# Side-chain replacements in a minibinder against YycF

The binder covered a patch on the transcriptional regulatory protein YycF, from Planctomycetaceae, made of one helix face and the loops beside it. The middle of this surface was largely nonpolar, with aspartates at one end and an arginine at the other.

Target sequence: MSGSKRILLVDDDTDILHATTMRLSVAGFETSTAHDGMEAAAAVIAEQPDAIVMDVRMPYKDGLTILDELKKESNTRQIPIVMLSASLIDKERALDAGASYFLTKPYEGHKLVEAVNAAIDDSATLSEAMCVHVATENIESEVQV

Starting minibinder, 79 residues: SKKLKKILKKLLKEYDKIVEEYGIGTEEYYKKMNKVIESIKKEDKSFYYRLQRLIKHFGLDEAMFYARVILKEIEEEEQ

This is the structural model for those sequences.
């Protein structure tokens, strides 16, 4: 399988990172890990992952803050992000800030794989739709004038 | 390593037995598995807390998948 996708995993728990790495590796992904928001920011810049899987609760800078930062920067906002949280309270804020998907803990391993695949696929489809939409808007604007 | 190997083998043997008898996701399955996992605390407190964090994050079935991965890694290192 050529063209393996690279997923950045962000979680402060080493066992969680190892277990998630194993699950995604079985599904054919390459992974890298970060234990906090500072490591995550550095890894995004250095590696340009195809998607990010990020826990909301981490020390110092929580995942919702990191999500906001990544979606504001033009060089990182295109990277799809799957957020993980023990609480549904975080879901609306995560999605409003631009997360592609939100999974409530505990989650089944296949649901994570499905969410990661969908996030990558949706990002590609959204880009195509935006190109078609812009062209259609130009045509419609000329007709209405 | 040898202590963890013993704990993992016992845990997974009991898991397989409970799954076969009661089925995944039943009330009895969770009740029986909770007792098995709580017994680990007396044998290896550190592993018990690691296992509990995995269960909270992934649920019981995925935590057992990871337990099998760890056991396989230990057995491969012995080769």
């Amino acid at each position: 399988m050529s063209g393996s996708k690279r997923i950045l995993l962000v979680d402060d728990d080493t066992d969680i990172l190892h277990a998630t790495t194993m699950r995604l590796s079985v599904a054919g992904f390459e992974t890298s890990t970060a234990h906090d928001g500072m490591e995550a920011a550095a890894a995004v810049i250095a590696e340009q992952p195809d998607a990010i899987v990020m826990d909301v609760r981490m020390p110092y800078k929580d995942g919702l803050t990191i999500l906001d930062e990544l979606k504001k920067e033009s060089n990182t906002r295109q990277i799809p992000i799957v957020m993980l949280s023990a609480s549904l309270i975080d879901k609306e804020r995560a999605l409003d800030a631009g997360a592609s998907y939100f999974l409530t803990k505990p989650y089944e391993g296949h649901k994570l794989v499905e969410a990661v695949n969908a996030a990558i696929d949706d990002s590609a489809t959204l880009s195509e739709a935006m190109c078609v939409h812009v062209a259609t808007e130009n045509i419609e604007s000329e007709v209405q004038v | 390593s040898k202590k963890l190997k013993k704990i993992l083998k016992k845990l997974l043997k009991e898991y397989d037995k409970i799954v076969e008898e009661y089925g995944i996701g039943t009330e009895e399955y969770y009740k029986k598995m909770n007792k098995v996992i709580e017994s680990i605390k007396k044998e290896d407190k550190s592993f018990y807390y690691r296992l509990q964090r995995l269960i909270k994050h992934f649920g019981l079935d995925e935590a057992m998948f990871y337990a099998r991965v760890i056991l396989k890694e230990i057995e491969e290192e012995e080769q």

Nothing here was measured: the structures were computed, and each outcome was a prediction of binding based on how a model rated the interface.

The starting design made its contacts through two helices. On binder helix 3, Arg50 formed a salt bridge with target Asp15, Arg53 paired with target Asp13 and Asp15, and Leu54 lay against that same Asp15. Binder His57 touched target Ile16, Lys105 and Tyr107 and hydrogen-bonded to the tyrosine, while binder Phe58 sat among target Ile16, Ala19 and Tyr107. On binder helix 4, Glu62 paired with target Arg23, and Phe65 leaned on that arginine. Binder Tyr66 covered target His18 and Ala19, with a hydrogen bond to the histidine, and binder Val69 met target Met22. Each variant was built on the running best, initially this design, and compared with it.

1. Y66I scored below the running best. The binder's tyrosine on helix 4 had supplied both a hydrogen bond to target His18 and a ring to lay over His18 and Ala19. With isoleucine, the binder could not be placed reliably on the target. A short, branched side chain without a hydroxyl probably did neither job well, and the replacement was dropped.

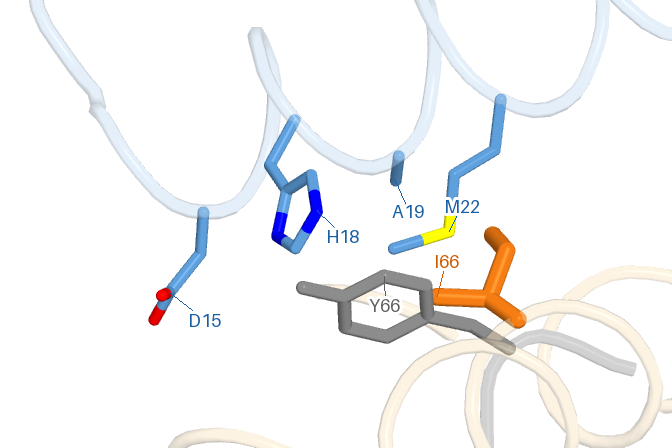
Y66I is shown near target Asp15, His18, Ala19 and Met22, with the old side chain in gray, the new one in orange and target residues in blue. These views use one predicted model apiece and draw its polar contacts as dashes; some don't hold up in repeat predictions, and the text doesn't count them.

2. R53W/L54I was predicted to be very harmful. Both helix 3 residues had faced the target's acidic end, the arginine pairing with Asp13 and Asp15 and the leucine resting on Asp15. No dependable complex emerged. Trading a positive charge for a bulky neutral ring was a plausible cause, although the isoleucine's share could not be separated out.

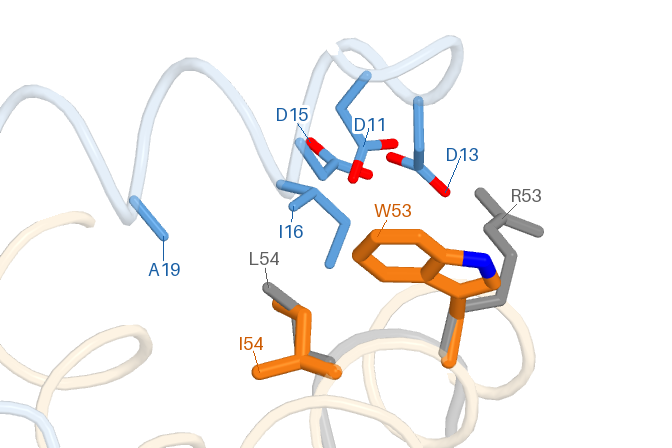
R53W/L54I is laid onto the earlier design's pose, beside target Asp11, Asp13, Asp15, Ile16 and Ala19.

3. With H57D, the design scored below the running best. The new aspartate on helix 3 still touched target Ile16 and Lys105, gained a salt bridge to the lysine, and made a main-chain hydrogen bond with target Tyr107. However, it gave up the histidine's packing and side-chain hydrogen bond with that tyrosine. The new charge pair apparently did not repay the loss.

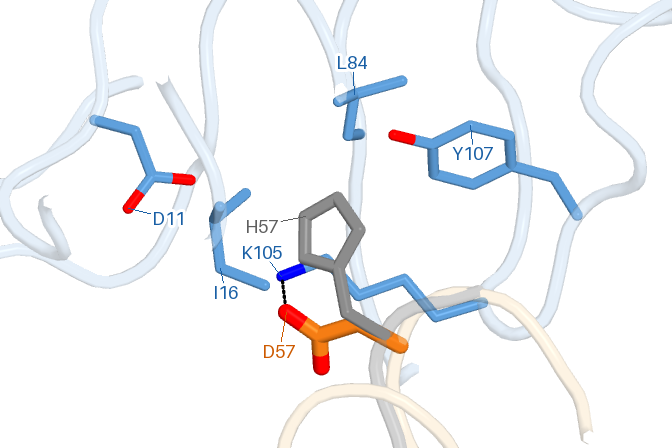
H57D appears with target Asp11, Ile16, Leu84, Lys105 and Tyr107.

4. R50P/E62H scored far below the running best. It removed a salt bridge from each end of the patch, between binder Arg50 and target Asp15 and between binder Glu62 and target Arg23, and the binder's position became uncertain. Proline, which lacks a backbone amide hydrogen, may also have disturbed helix 3. Either replacement, or both, could have been responsible.

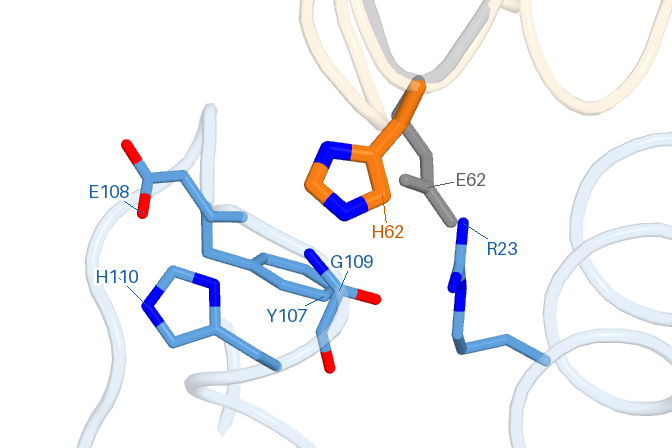
E62H is superimposed on the earlier design's pose, near target Arg23, Tyr107, Glu108, Gly109 and His110.

5. The helix 4 pair Y66R/E73F was predicted to do substantial harm. Binder Tyr66 had been closely engaged with target His18 and Ala19, whereas binder Glu73 had only grazed the histidine. The modelled arrangement was too doubtful to read new contacts from. A flexible, charged arginine may have been a poor substitute for the ring, but the added phenylalanine could also have contributed.

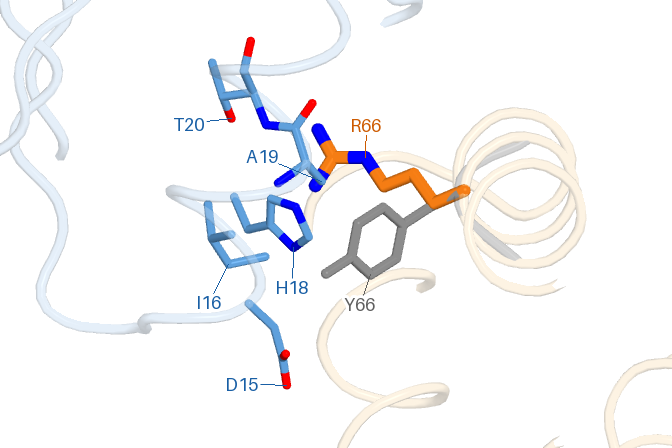
Y66R is placed on the earlier design's pose, with target Asp15, Ile16, His18, Ala19 and Thr20.

6. F58H, on its own, scored far below the running best. The phenylalanine on binder helix 3 had occupied the nonpolar centre formed by target Ile16, Ala19 and Tyr107, and no convincing binding mode remained without it. Histidine is also a flat ring, but it is smaller and its nitrogens are costly to bury without partners. That suggested a need for hydrophobic character here.

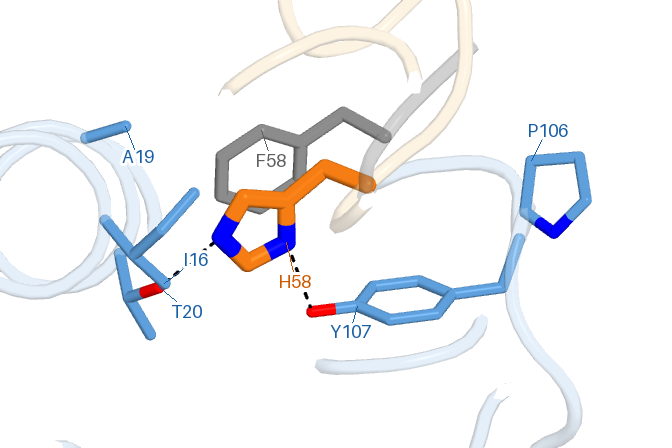
F58H is drawn among target Ile16, Ala19, Thr20, Pro106 and Tyr107.

7. For Y66F/E73M, the predicted effect was strongly harmful. Phenylalanine kept the ring at binder position 66 but lacked the hydroxyl needed to hydrogen-bond to target His18, and methionine replaced a glutamate at the very edge of that histidine's reach. The binder had no well-defined placement. The missing hydroxyl was a tempting explanation, though no variant tested it alone.

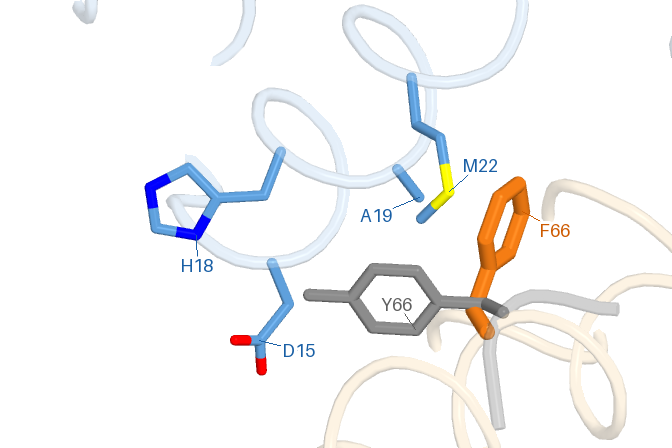
Y66F is seen alongside target Asp15, His18, Ala19 and Met22.

8. E62R put the design far below the running best. The glutamate on binder helix 4 had formed a salt bridge with target Arg23, so the replacement would have brought two positive charges together. Repulsion was the natural inference, although there was no trustworthy structure in which to check it. The starting design remained the running best.

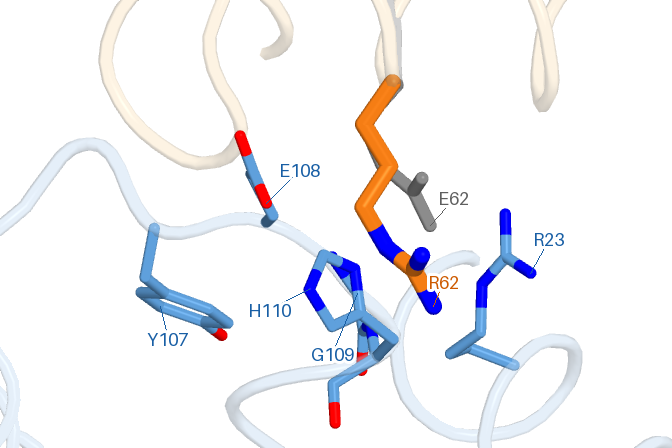
E62R is overlaid on the earlier design's pose, next to target Arg23, Tyr107, Glu108, Gly109 and His110.

9. V69F scored above the running best. The residue at this helix 4 position lay against target Met22 both before and after, so it acquired no new partner. The larger ring probably covered more of the methionine, whose flexible, sulfur-containing side chain tends to sit well against aromatics. V69F was carried forward.

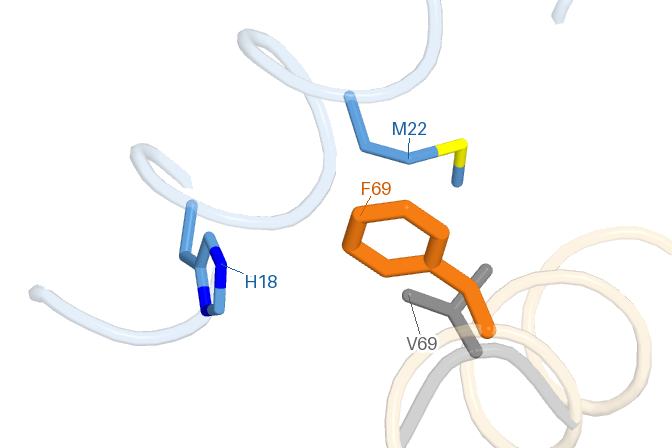
V69F is shown with target His18 and Met22.

10. F58V/F69L was predicted to be very harmful relative to the new running best. Binder Phe58 had been touching target Ile16, Ala19, Thr20 and Tyr107, and binder Phe69 target Met22. With both rings exchanged for smaller aliphatic groups, the docking was no longer credible. Hydrophobicity without enough bulk seemed insufficient at one or both sites, and the two phenylalanines stayed.

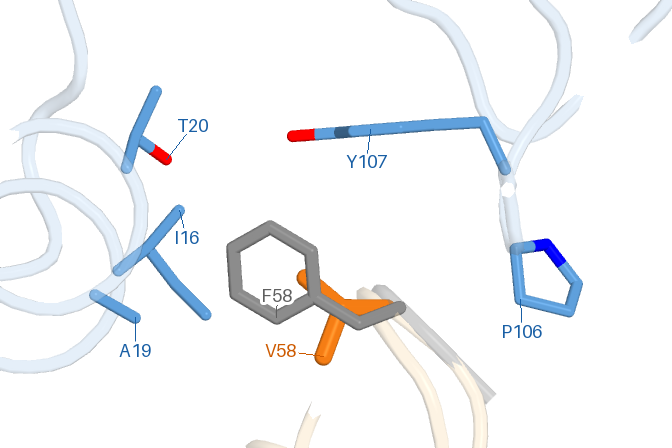
F58V appears amid target Ile16, Ala19, Thr20, Pro106 and Tyr107.

11. The variant L8I/H57T scored below the running best. Binder position 8, on helix 1, had no consistent contact with the target in either form. Binder Thr57 preserved the packing against target Ile16, Lys105 and Tyr107 and the main-chain hydrogen bond, but lost the side-chain hydrogen bond to Tyr107. Binder Phe58 also lost touch with target Thr20. The missing bond echoed H57D and may have mattered, though an effect of L8I on the fold could not be excluded.

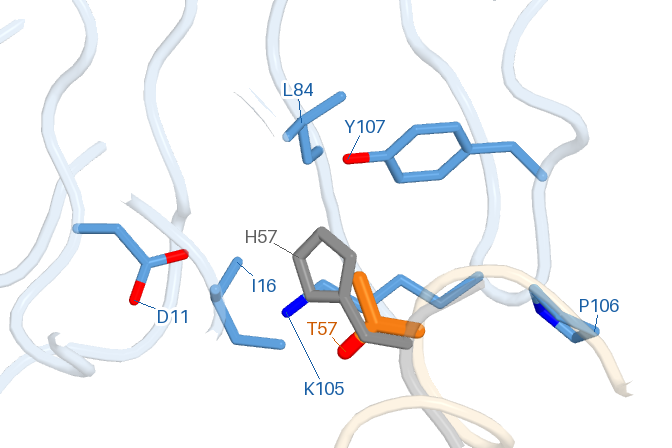
H57T is drawn with target Asp11, Ile16, Leu84, Lys105, Pro106 and Tyr107.

12. F58Y/Y66E was predicted to be harmful. Binder Tyr58 hydrogen-bonded to both the side chain and backbone of target Thr20, but no longer touched target Ile16. Binder Glu66 kept a hydrogen bond to target His18 and contact with His18 and Ala19, while losing the contact with target Met22 that tyrosine made in the running best. Nearby, binder Arg50 took over from Leu54 in resting against target Asp15. The added polar bonds seemed not to make up for lost nonpolar packing, but neither replacement could be singled out.

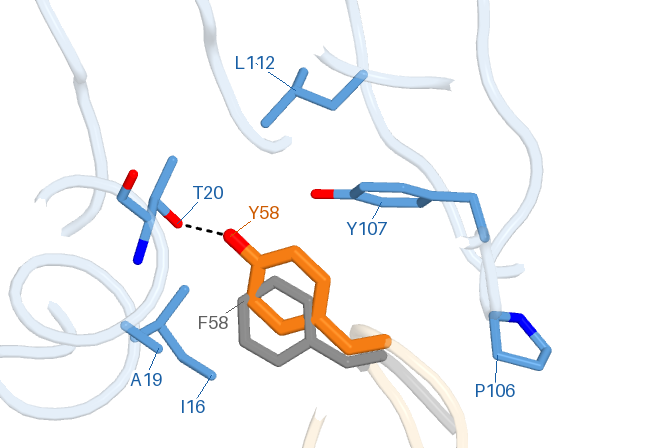
F58Y is pictured beside target Ile16, Ala19, Thr20, Pro106, Tyr107 and Leu112.

13. I24K/A67L was predicted to be helpful. Neither binder position, 24 in a loop or 67 on helix 4, made a lasting contact with the target before or after, so the contacts did not explain the gain. Lysine might have suited an exposed loop, or leucine might have filled space within the binder. Both replacements joined the running best.

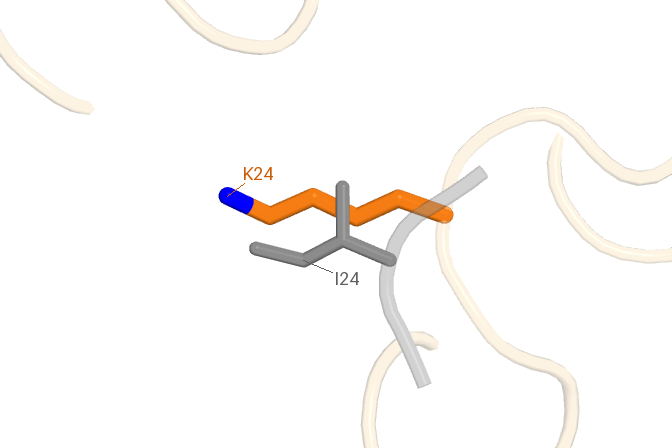
I24K is shown with no target residue near enough to be drawn.

14. H57D/F58W scored far below the running best. These neighbours on binder helix 3 had together covered target Ile16, Ala19, Thr20, Lys105 and Tyr107, and the variant's orientation on the target was left unresolved. Aspartate had already been unfavourable alone, in the starting design. The steeper fall here hinted that tryptophan was too large for the central site, although it was never tried separately.

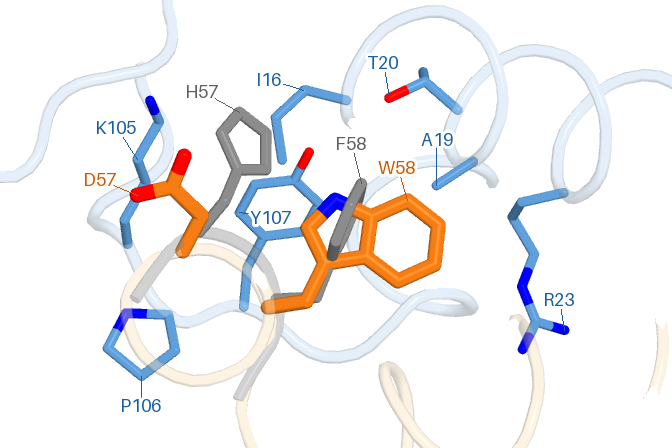
H57D/F58W appears with target Ile16, Ala19, Thr20, Arg23, Lys105, Pro106 and Tyr107.

15. With A63T/I70L, the design scored above the running best. On binder helix 4, position 63 still made no regular contact with the target, and position 70 only brushed target His18 with either side chain. The new contacts appeared elsewhere: binder Leu54 reached target Ile16, and binder Glu73 hydrogen-bonded to target His18. A small adjustment in how the helices sat could have accounted for this. The two replacements were kept together.

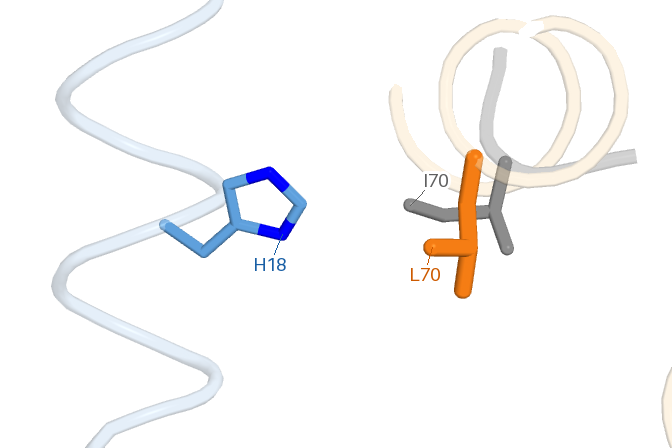
I70L is seen next to target His18.

16. H57F/E62D scored below the running best. Binder Phe57 retained the histidine's packing partners and main-chain hydrogen bond and also reached target Leu84, but could not form the side-chain hydrogen bond to target Tyr107. Binder Asp62, one methylene shorter than glutamate, lost the salt bridge to target Arg23. It instead bonded to that arginine through its own backbone, and to the backbone of target Gly109. Binder Leu54 also parted from target Ile16. Any of these losses may have outweighed the gains, and the pair was not kept.

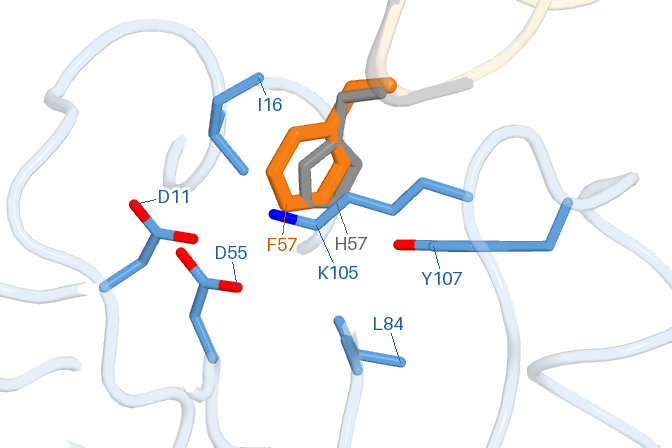
H57F is drawn near target Asp11, Ile16, Asp55, Leu84, Lys105 and Tyr107.

The best design overall was variant 15, which carried I24K/A63T/A67L/V69F/I70L. It scored far above the start, and its interface was predicted with confidence.

Final sequence: SKKLKKILKKLLKEYDKIVEEYGKGTEEYYKKMNKVIESIKKEDKSFYYRLQRLIKHFGLDETMFYLRFLLKEIEEEEQ

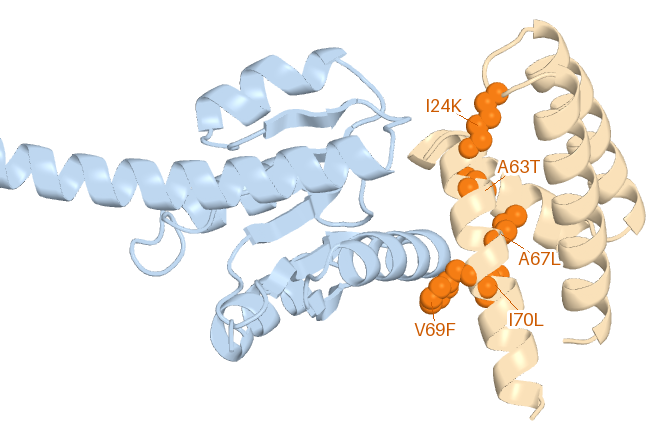
The whole final complex is shown with the target in pale blue, the binder in pale orange and the side chains that differ from the start as orange spheres.

For this target, the predictions favored an aromatic centre flanked by complementary charges. At the centre, they preferred binder Phe58 against target Ile16, Ala19 and Tyr107, and binder His57, the only residue tried there that both packed against Tyr107 and hydrogen-bonded to it through its side chain. On helix 4, they favored Tyr66, which bonded to target His18 while covering Ala19 and Met22, and phenylalanine over valine at position 69, against the same methionine. At the edges, the best design kept binder Arg50 and Arg53 opposite target Asp15 and Asp13, and binder Glu62 opposite target Arg23. Binder Leu54, Phe65 and Glu73 added supporting contacts, and replacements with little or no target contact could help as well.

The clearest things to avoid, because single replacements showed them, were histidine at binder position 58, arginine at 62, aspartate at 57 and isoleucine at 66. With less certainty, the paired replacements argued against resizing Phe58, shortening Glu62, removing the Tyr66 hydroxyl or giving up either arginine facing the target's aspartates.